An arginine stands beside a patch of leucine, valine and alanine on the target, a DUF3572 domain-containing protein from Minwuia sp., placing a positive charge at the edge of a largely helical, partly greasy site. The binder is a 92-residue minibinder that lays its second helix across this surface. All structures and binding effects here are computed, and none has been measured.

Target: MRDERPTIMALNAVQHIAADEHLLSAFVQQAGVTPAEVRDRIMEPEFQAGVMDFIMGDEQLALDFCAAFGHPPESLKAVRRALPGAGTEYY

Starting binder: SEEEELKKIARKKLREFSKDAPAEVNKLYAALQLKMNEGEPITEEDIEEVLDAVQEYIDEEVSPSEKEKREKLFDELEEFLEELIEEQEEEQ

The two are predicted to dock like this:
């Protein structure tokens, strides 16, 4: 069964980040990637999880993103749980 | 600048289409946005890929009552992307 909601939200988040050169710069620095690598890896669930972590790490950014794309802010945690690594980093 | 205003318009249009678009279309919108932000040239192939995917989505998934509205937005996006490519060529 395929649920596209986490993927679509992560893609919306990339678009939101890419629309602001300061956000994009902060994200690629945090993730240790280039913008070209973002395009190559954008469909990887592990990469998408990192995008959502970046968005969720700043309350105002998360609220701005949700308002821009029409997502309920309470859905962010549900989407993050559907992506890899939500609770596995403690191995 | 005129290029930055075009990017603002494209961002707004891409966001409007993204709200109801499937993942494959949203992937292409995000890729375009990344290229525009980094100043990487948008190619004719990029535009064809985006417009083909959007047109297919409109033909297959948009209700008949909303089709005219979405096709108008499609035409606006197409016109904008063509202007963007023309501006890139003038910078050469």
């Amino acid at each position: 069964m395929r649920d596209e909601r986490p993927t679509i939200m992560a893609l919306n988040a990339v678009q939101h980040i890419a629309a602001d050169e300061h956000l994009l710069s902060a994200f690629v620095q945090q993730a240790g990637v280039t913008p070209a690598e973002v395009r190559d890896r954008i469909m990887e669930p592990e990469f998408q999880a990192g995008v959502m972590d970046f968005i969720m790490g700043d309350e105002q950014l998360a609220l701005d993103f949700c308002a821009a794309f029409g997502h309920p802010p309470e859905s962010l945690k549900a989407v993050r749980r559907a992506l890899p690594g939500a609770g596995t980093e403690y191995y | 600048s005129e290029e930055e205003e075009l990017k603002k318009i494209a961002r707004k249009k891409l966001r409007e289409f993204s709200k109801d678009a499937p993942a494959e279309v949203n992937k292409l919108y995000a890729a375009l946005q990344l290229k525009m932000n980094e100043g990487e040239p948008i190619t004719e192939e990029d535009i064809e890929e985006v417009l083909d995917a959007v047109q297919e989505y409109i033909d297959e998934e948009v209700s008949p009552s909303e089709k005219e509205k979405r096709e108008k937005l499609f035409d606006e996006l197409e016109e904008f992307l063509e202007e963007l490519i023309e501006e890139q060529e003038e910078e050469q």

The first design changes the binder by L34→F, E38→V and E40→K. L34 sits among the target's V14, A18, L24, V38 and R39, E38 rests on target P35, and E40 forms a salt bridge with target R39. The result is a large predicted loss, with no reliable bound structure. The larger ring may crowd the patch and the lysine may repel R39, but their effects can't be separated.

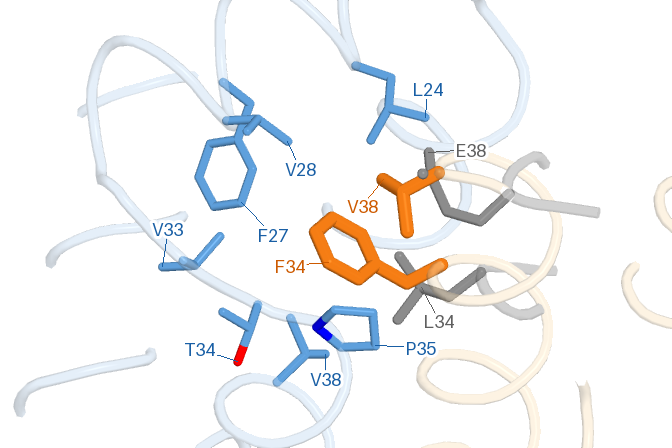
L34→F and E38→V near target L24, P35 and V38, with old side chains gray, new ones orange and target residues blue. Each close-up shows one of several predicted models, with close polar atoms joined by dashes; a bond that most other predictions lack is treated as absent in the text.

Again from the start come R11→T, L14→M, K27→M and N37→A. R11 and N37 hydrogen-bond to the target backbone at A19 and A18, respectively, L14 grazes target Q15, and K27 lies on target L11 and M43. Predicted binding is stronger, and this becomes the running best. T11 and A37 only brush the target, M14 has no lasting contact, and binder N26 gains hydrogen bonds to target Q15. M27 keeps the lysine's greasy partners without its charge, which may help, though no change is tested alone.

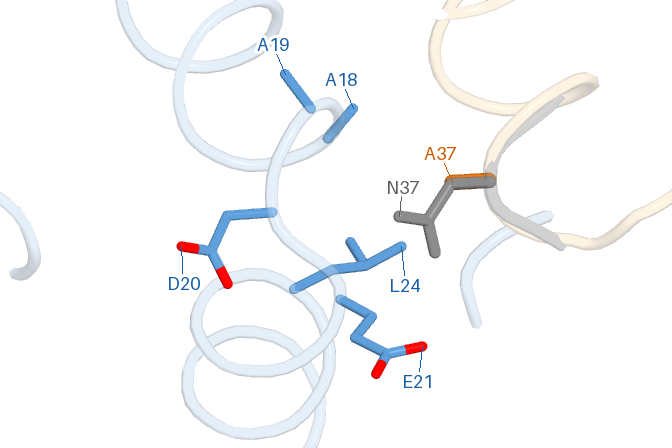
N37→A beside target A18, A19 and L24.

Next are S18→H, A21→G and P22→A. S18 hydrogen-bonds to target Q15 and leans on F69, while the loop residues A21 and P22 skim target I8, with P22 also near E4. This brings a predicted loss. H18 meets target N12 and F69 but drops the hydrogen bond. That could matter, as could a floppier loop with glycine added and proline removed.

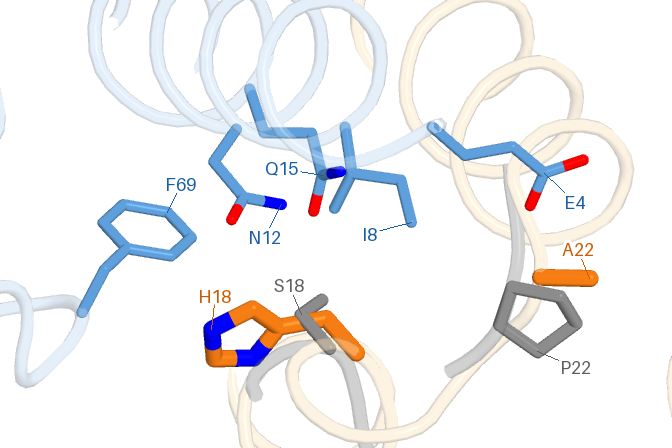
S18→H and P22→A with target E4, I8, N12, Q15 and F69.

M27→V and A31→I alter two residues a helical turn apart, one lying on target L11 and M43, the other just reaching target R39. Predicted binding is about the same, so neither is kept. V27 retains methionine's partners, and I31 still only grazes R39, so the interface seems little altered.

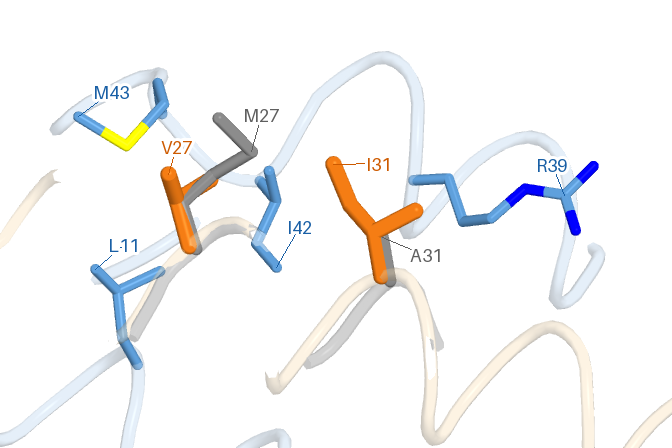
M27→V and A31→I facing target L11, R39, I42 and M43.

A30→V enlarges a small residue that sits against target V14. Predicted binding is weaker. Valine touches target L11, V14 and Q15, but binder L34 loses target V14 and A18, and binder N26 loses its backbone hydrogen bond to Q15. The extra bulk probably shifts the helix, gaining contacts locally while disturbing others.

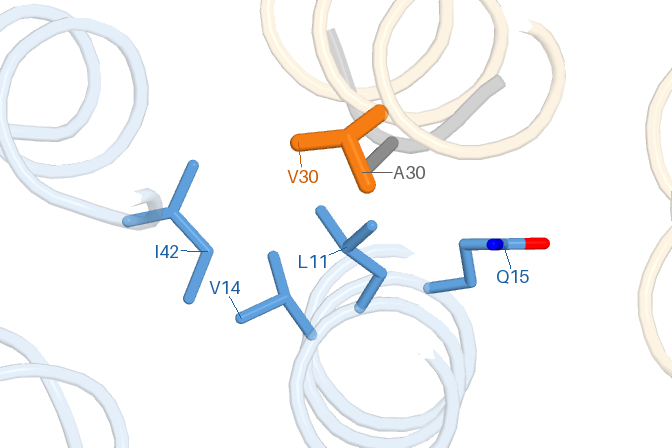
A30→V among target L11, V14, Q15 and I42.

A37→D puts an acid where alanine lightly touches target A18 and L24. The predicted loss is large, and the model no longer settles on a bound arrangement. A charge is likely costly against these nonpolar residues, and the target's nearby D20 and E21 may repel it.

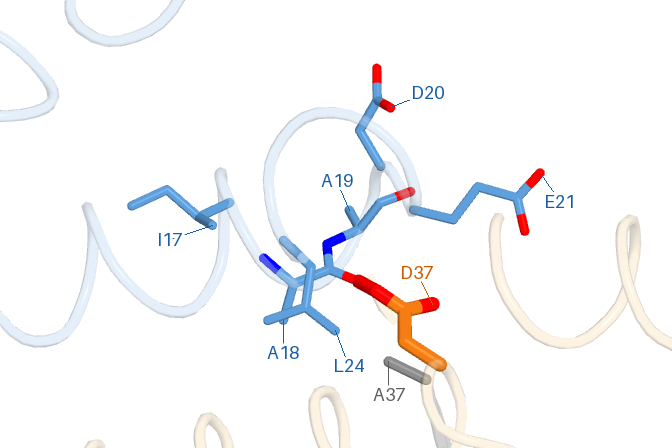
A37→D near target A18, D20, E21 and L24.

The next design pairs A10→I, at a position with no regular target contact, with A31→L, where alanine just reaches target R39. A predicted gain makes it the running best. I10 stays off the target, while L31 settles against target I42 and R39, and binder Q33 picks up target Q15, A18 and A19. Leucine may reach a surface that the differently branched isoleucine missed, although I10 could contribute too.

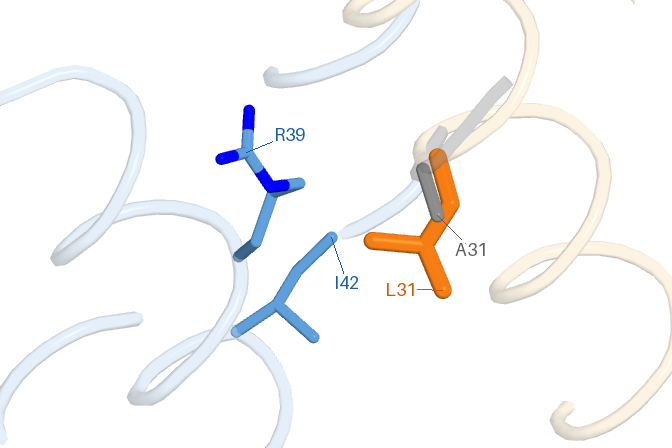
A31→L beside target R39 and I42.

T11→R, M27→K and A37→N restore three starting residues. T11 is loosely near target Q15 and A19, M27 covers target L11 and M43, and A37 skims target A18 and L24. Predicted binding weakens. All three restored side chains make fuller contact, with K27 adding target I42, but the original backbone hydrogen bonds don't return, and binder Q33 loses target A18 and A19. Polar groups on greasy surfaces may cost more in shed water than they repay.

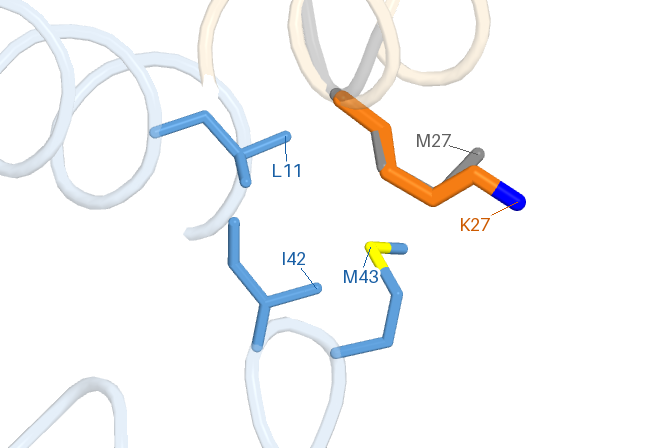
M27→K against target L11, I42 and M43.

S65→E changes a residue on the binder's fourth helix, clear of the target. The prediction holds level. Glutamate finds no partner on the target either, and it isn't carried forward.

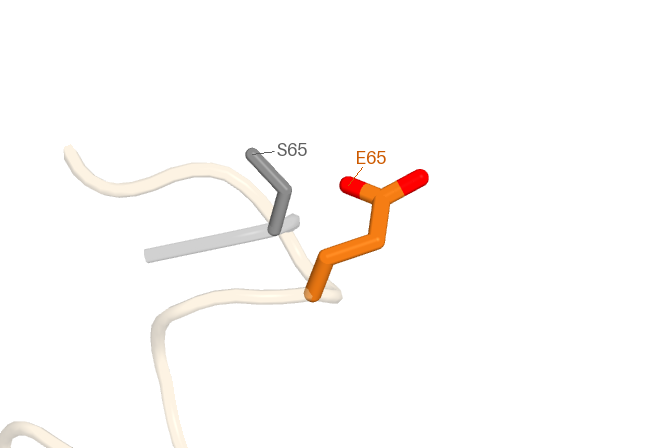
S65→E, with no target residue close enough to draw.

A21→Q lengthens a loop residue that grazes target I8. There is no appreciable change in predicted binding, and the running best keeps alanine. Glutamine makes the same glancing contact, which suggests room to spare here.

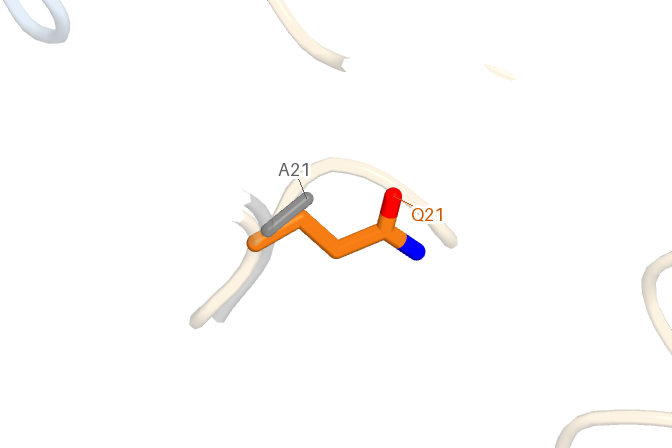
A21→Q, with no target residue near enough to show.

Y29→L replaces a tyrosine that now only brushes target Q15. Predicted binding is stronger, giving a new running best. Leucine touches Q15 just as lightly, while binder A37 closes on target A18 and binder L34 lets go of target V14. Leucine may steady or reseat the helix, but the contacts don't clearly explain the gain.

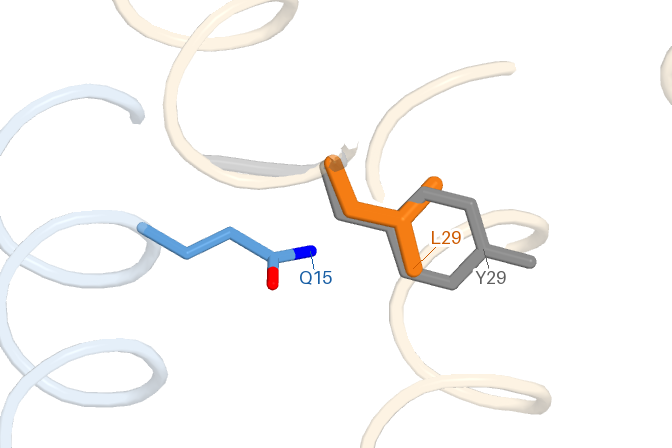
Y29→L next to target Q15.

R15→L, K19→V and L34→F come together. R15 lies along target A68 and F69, K19 grazes F69, and L34 nestles among target A18, L24, P35, V38 and R39. The outcome is a predicted loss. L15 keeps F69 but gives up A68, V19 remains marginal, F34 loses R39, and binder A30 parts from target Q15. Both designs with F34 fare worse, hinting that leucine fits better, though each carries other changes.

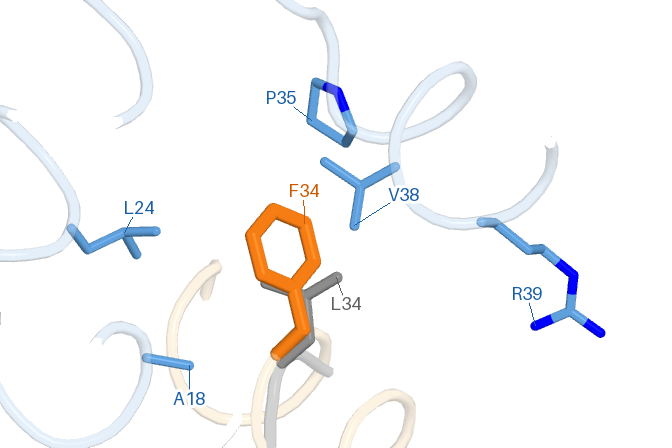
L34→F among target A18, L24, P35, V38 and R39.

S63→P alters a binder loop that makes no sustained contact with the target. Predicted binding is essentially unchanged, and serine stays. Proline is also out of contact, so any stiffening of the loop appears to matter little.

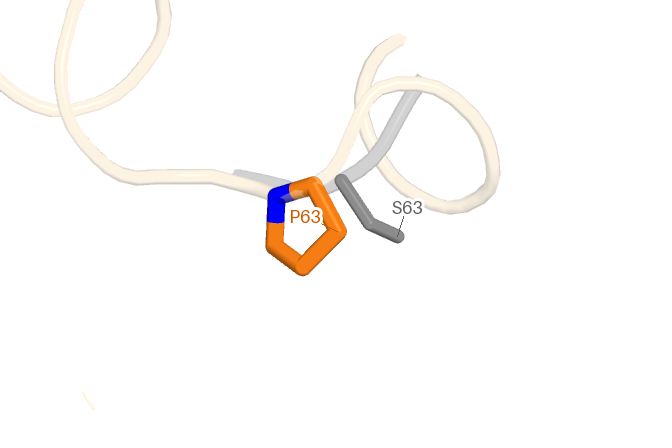
S63→P, with no target residue in drawing range.

E71→K and E87→I remove two acids from the fourth helix, neither engaged with the target. Again the prediction hardly moves, and both changes are dropped. The new residues stay clear of the interface, and the shift in overall charge seems unimportant.

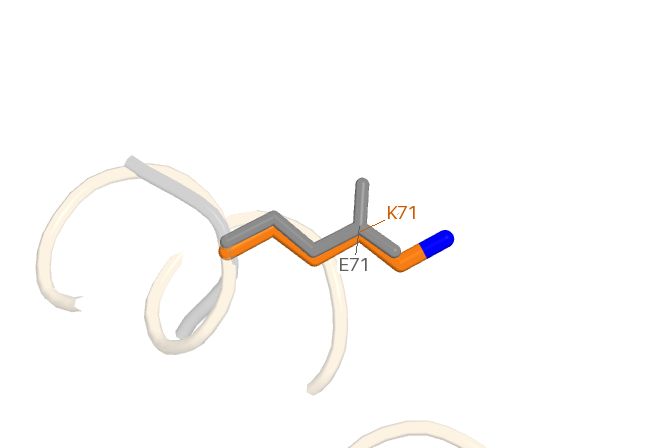
E71→K, with no target residue close enough to appear.

E3→L, A21→Q and L73→K follow. E3 and L73 have no stable target contact, and A21 skims target I8. This is a predicted gain, and all three enter the running best. Their own contacts stay as they were, but binder A23 now rests on target E4, while binder S18 releases target Q15 and F69 and binder A37 eases off target A18. Since A21→Q was neutral alone earlier, the distant changes may act through the binder's fold, though the contacts leave the cause open.

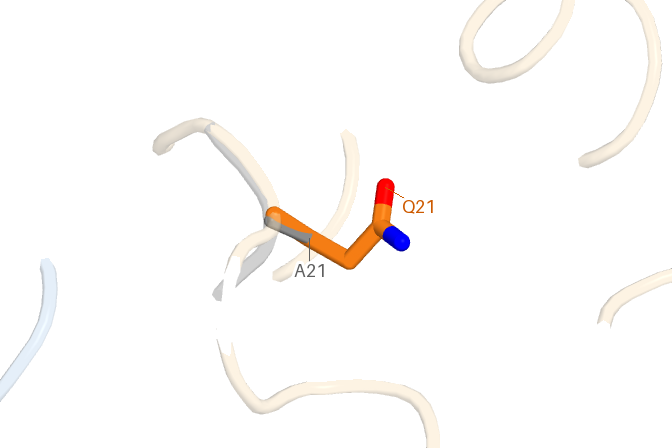
A21→Q in this combination, with no target residue near enough to draw.

M14→D and A37→Y replace residues in light contact, the first with target Q15 and the second with target A18 and L24. Predicted binding is far weaker. D14 still grazes Q15, and Y37 lies on target E21 and L24 with a hydrogen bond to the E21 backbone. Meanwhile, binder A23 loses target E4 and binder A30 loses target Q15. The big ring may lever the helix out of place, though the new acid could share the blame.

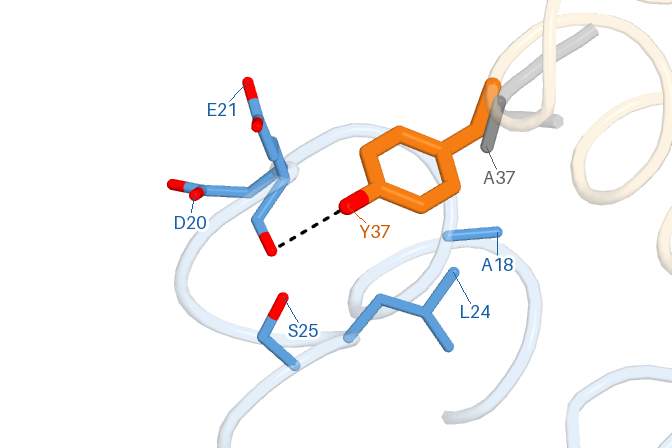
A37→Y near target A18, D20, E21, L24 and S25.

The best design overall carries E3→L, A10→I, R11→T, L14→M, A21→Q, K27→M, Y29→L, A31→L, N37→A and L73→K. Its interface is confidently modelled, and its predicted binding is far stronger than the start's.

Final binder: SELEELKKIITKKMREFSKDQPAEVNMLLALLQLKMAEGEPITEEDIEEVLDAVQEYIDEEVSPSEKEKREKKFDELEEFLEELIEEQEEEQ

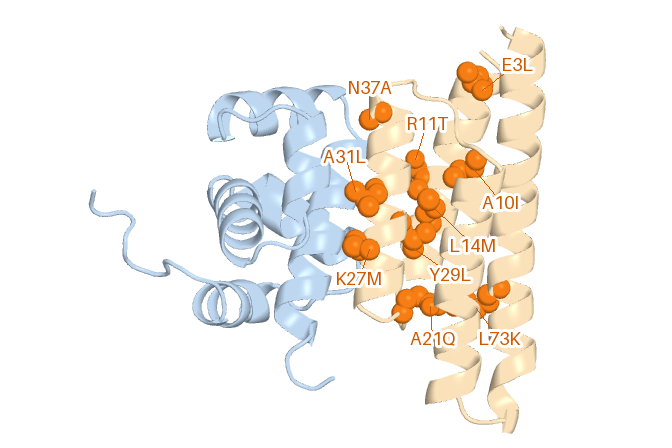
The whole final complex, with the target pale blue, the binder pale orange and side chains that differ from the start as orange spheres.

The predictions favor a binder whose second helix presents nonpolar side chains of the right size. Leucine at binder position 34 fills the patch formed by target A18, L24, P35, V38 and R39, and leucine at 31 covers target R39 and I42. Position 27 takes methionine, or apparently valine, against target L11 and M43. Alanine is favored at 30, over target V14, and at 37, beside target A18 and L24. Leucine is preferred to tyrosine at 29, despite its slight contact.

Around that core, the best model keeps a polar rim, most of it never varied on its own. Binder N26 hydrogen-bonds to target N12, the backbone of binder A23 bonds to target E4, and binder E38 pairs with target R39. Binder Q33 lies across target Q15, A18 and A19, while binder R15 and K19 rest on target F69.

The clearest things to avoid are an acid at binder position 37 and extra bulk at 30. Aromatic rings at 34 or 37 and lysine at 40 also look unfavorable, though they appear only alongside other changes. In these predictions, a side chain that touches more of the target often comes with lost contacts elsewhere, so the fit of the whole helix seems to matter most.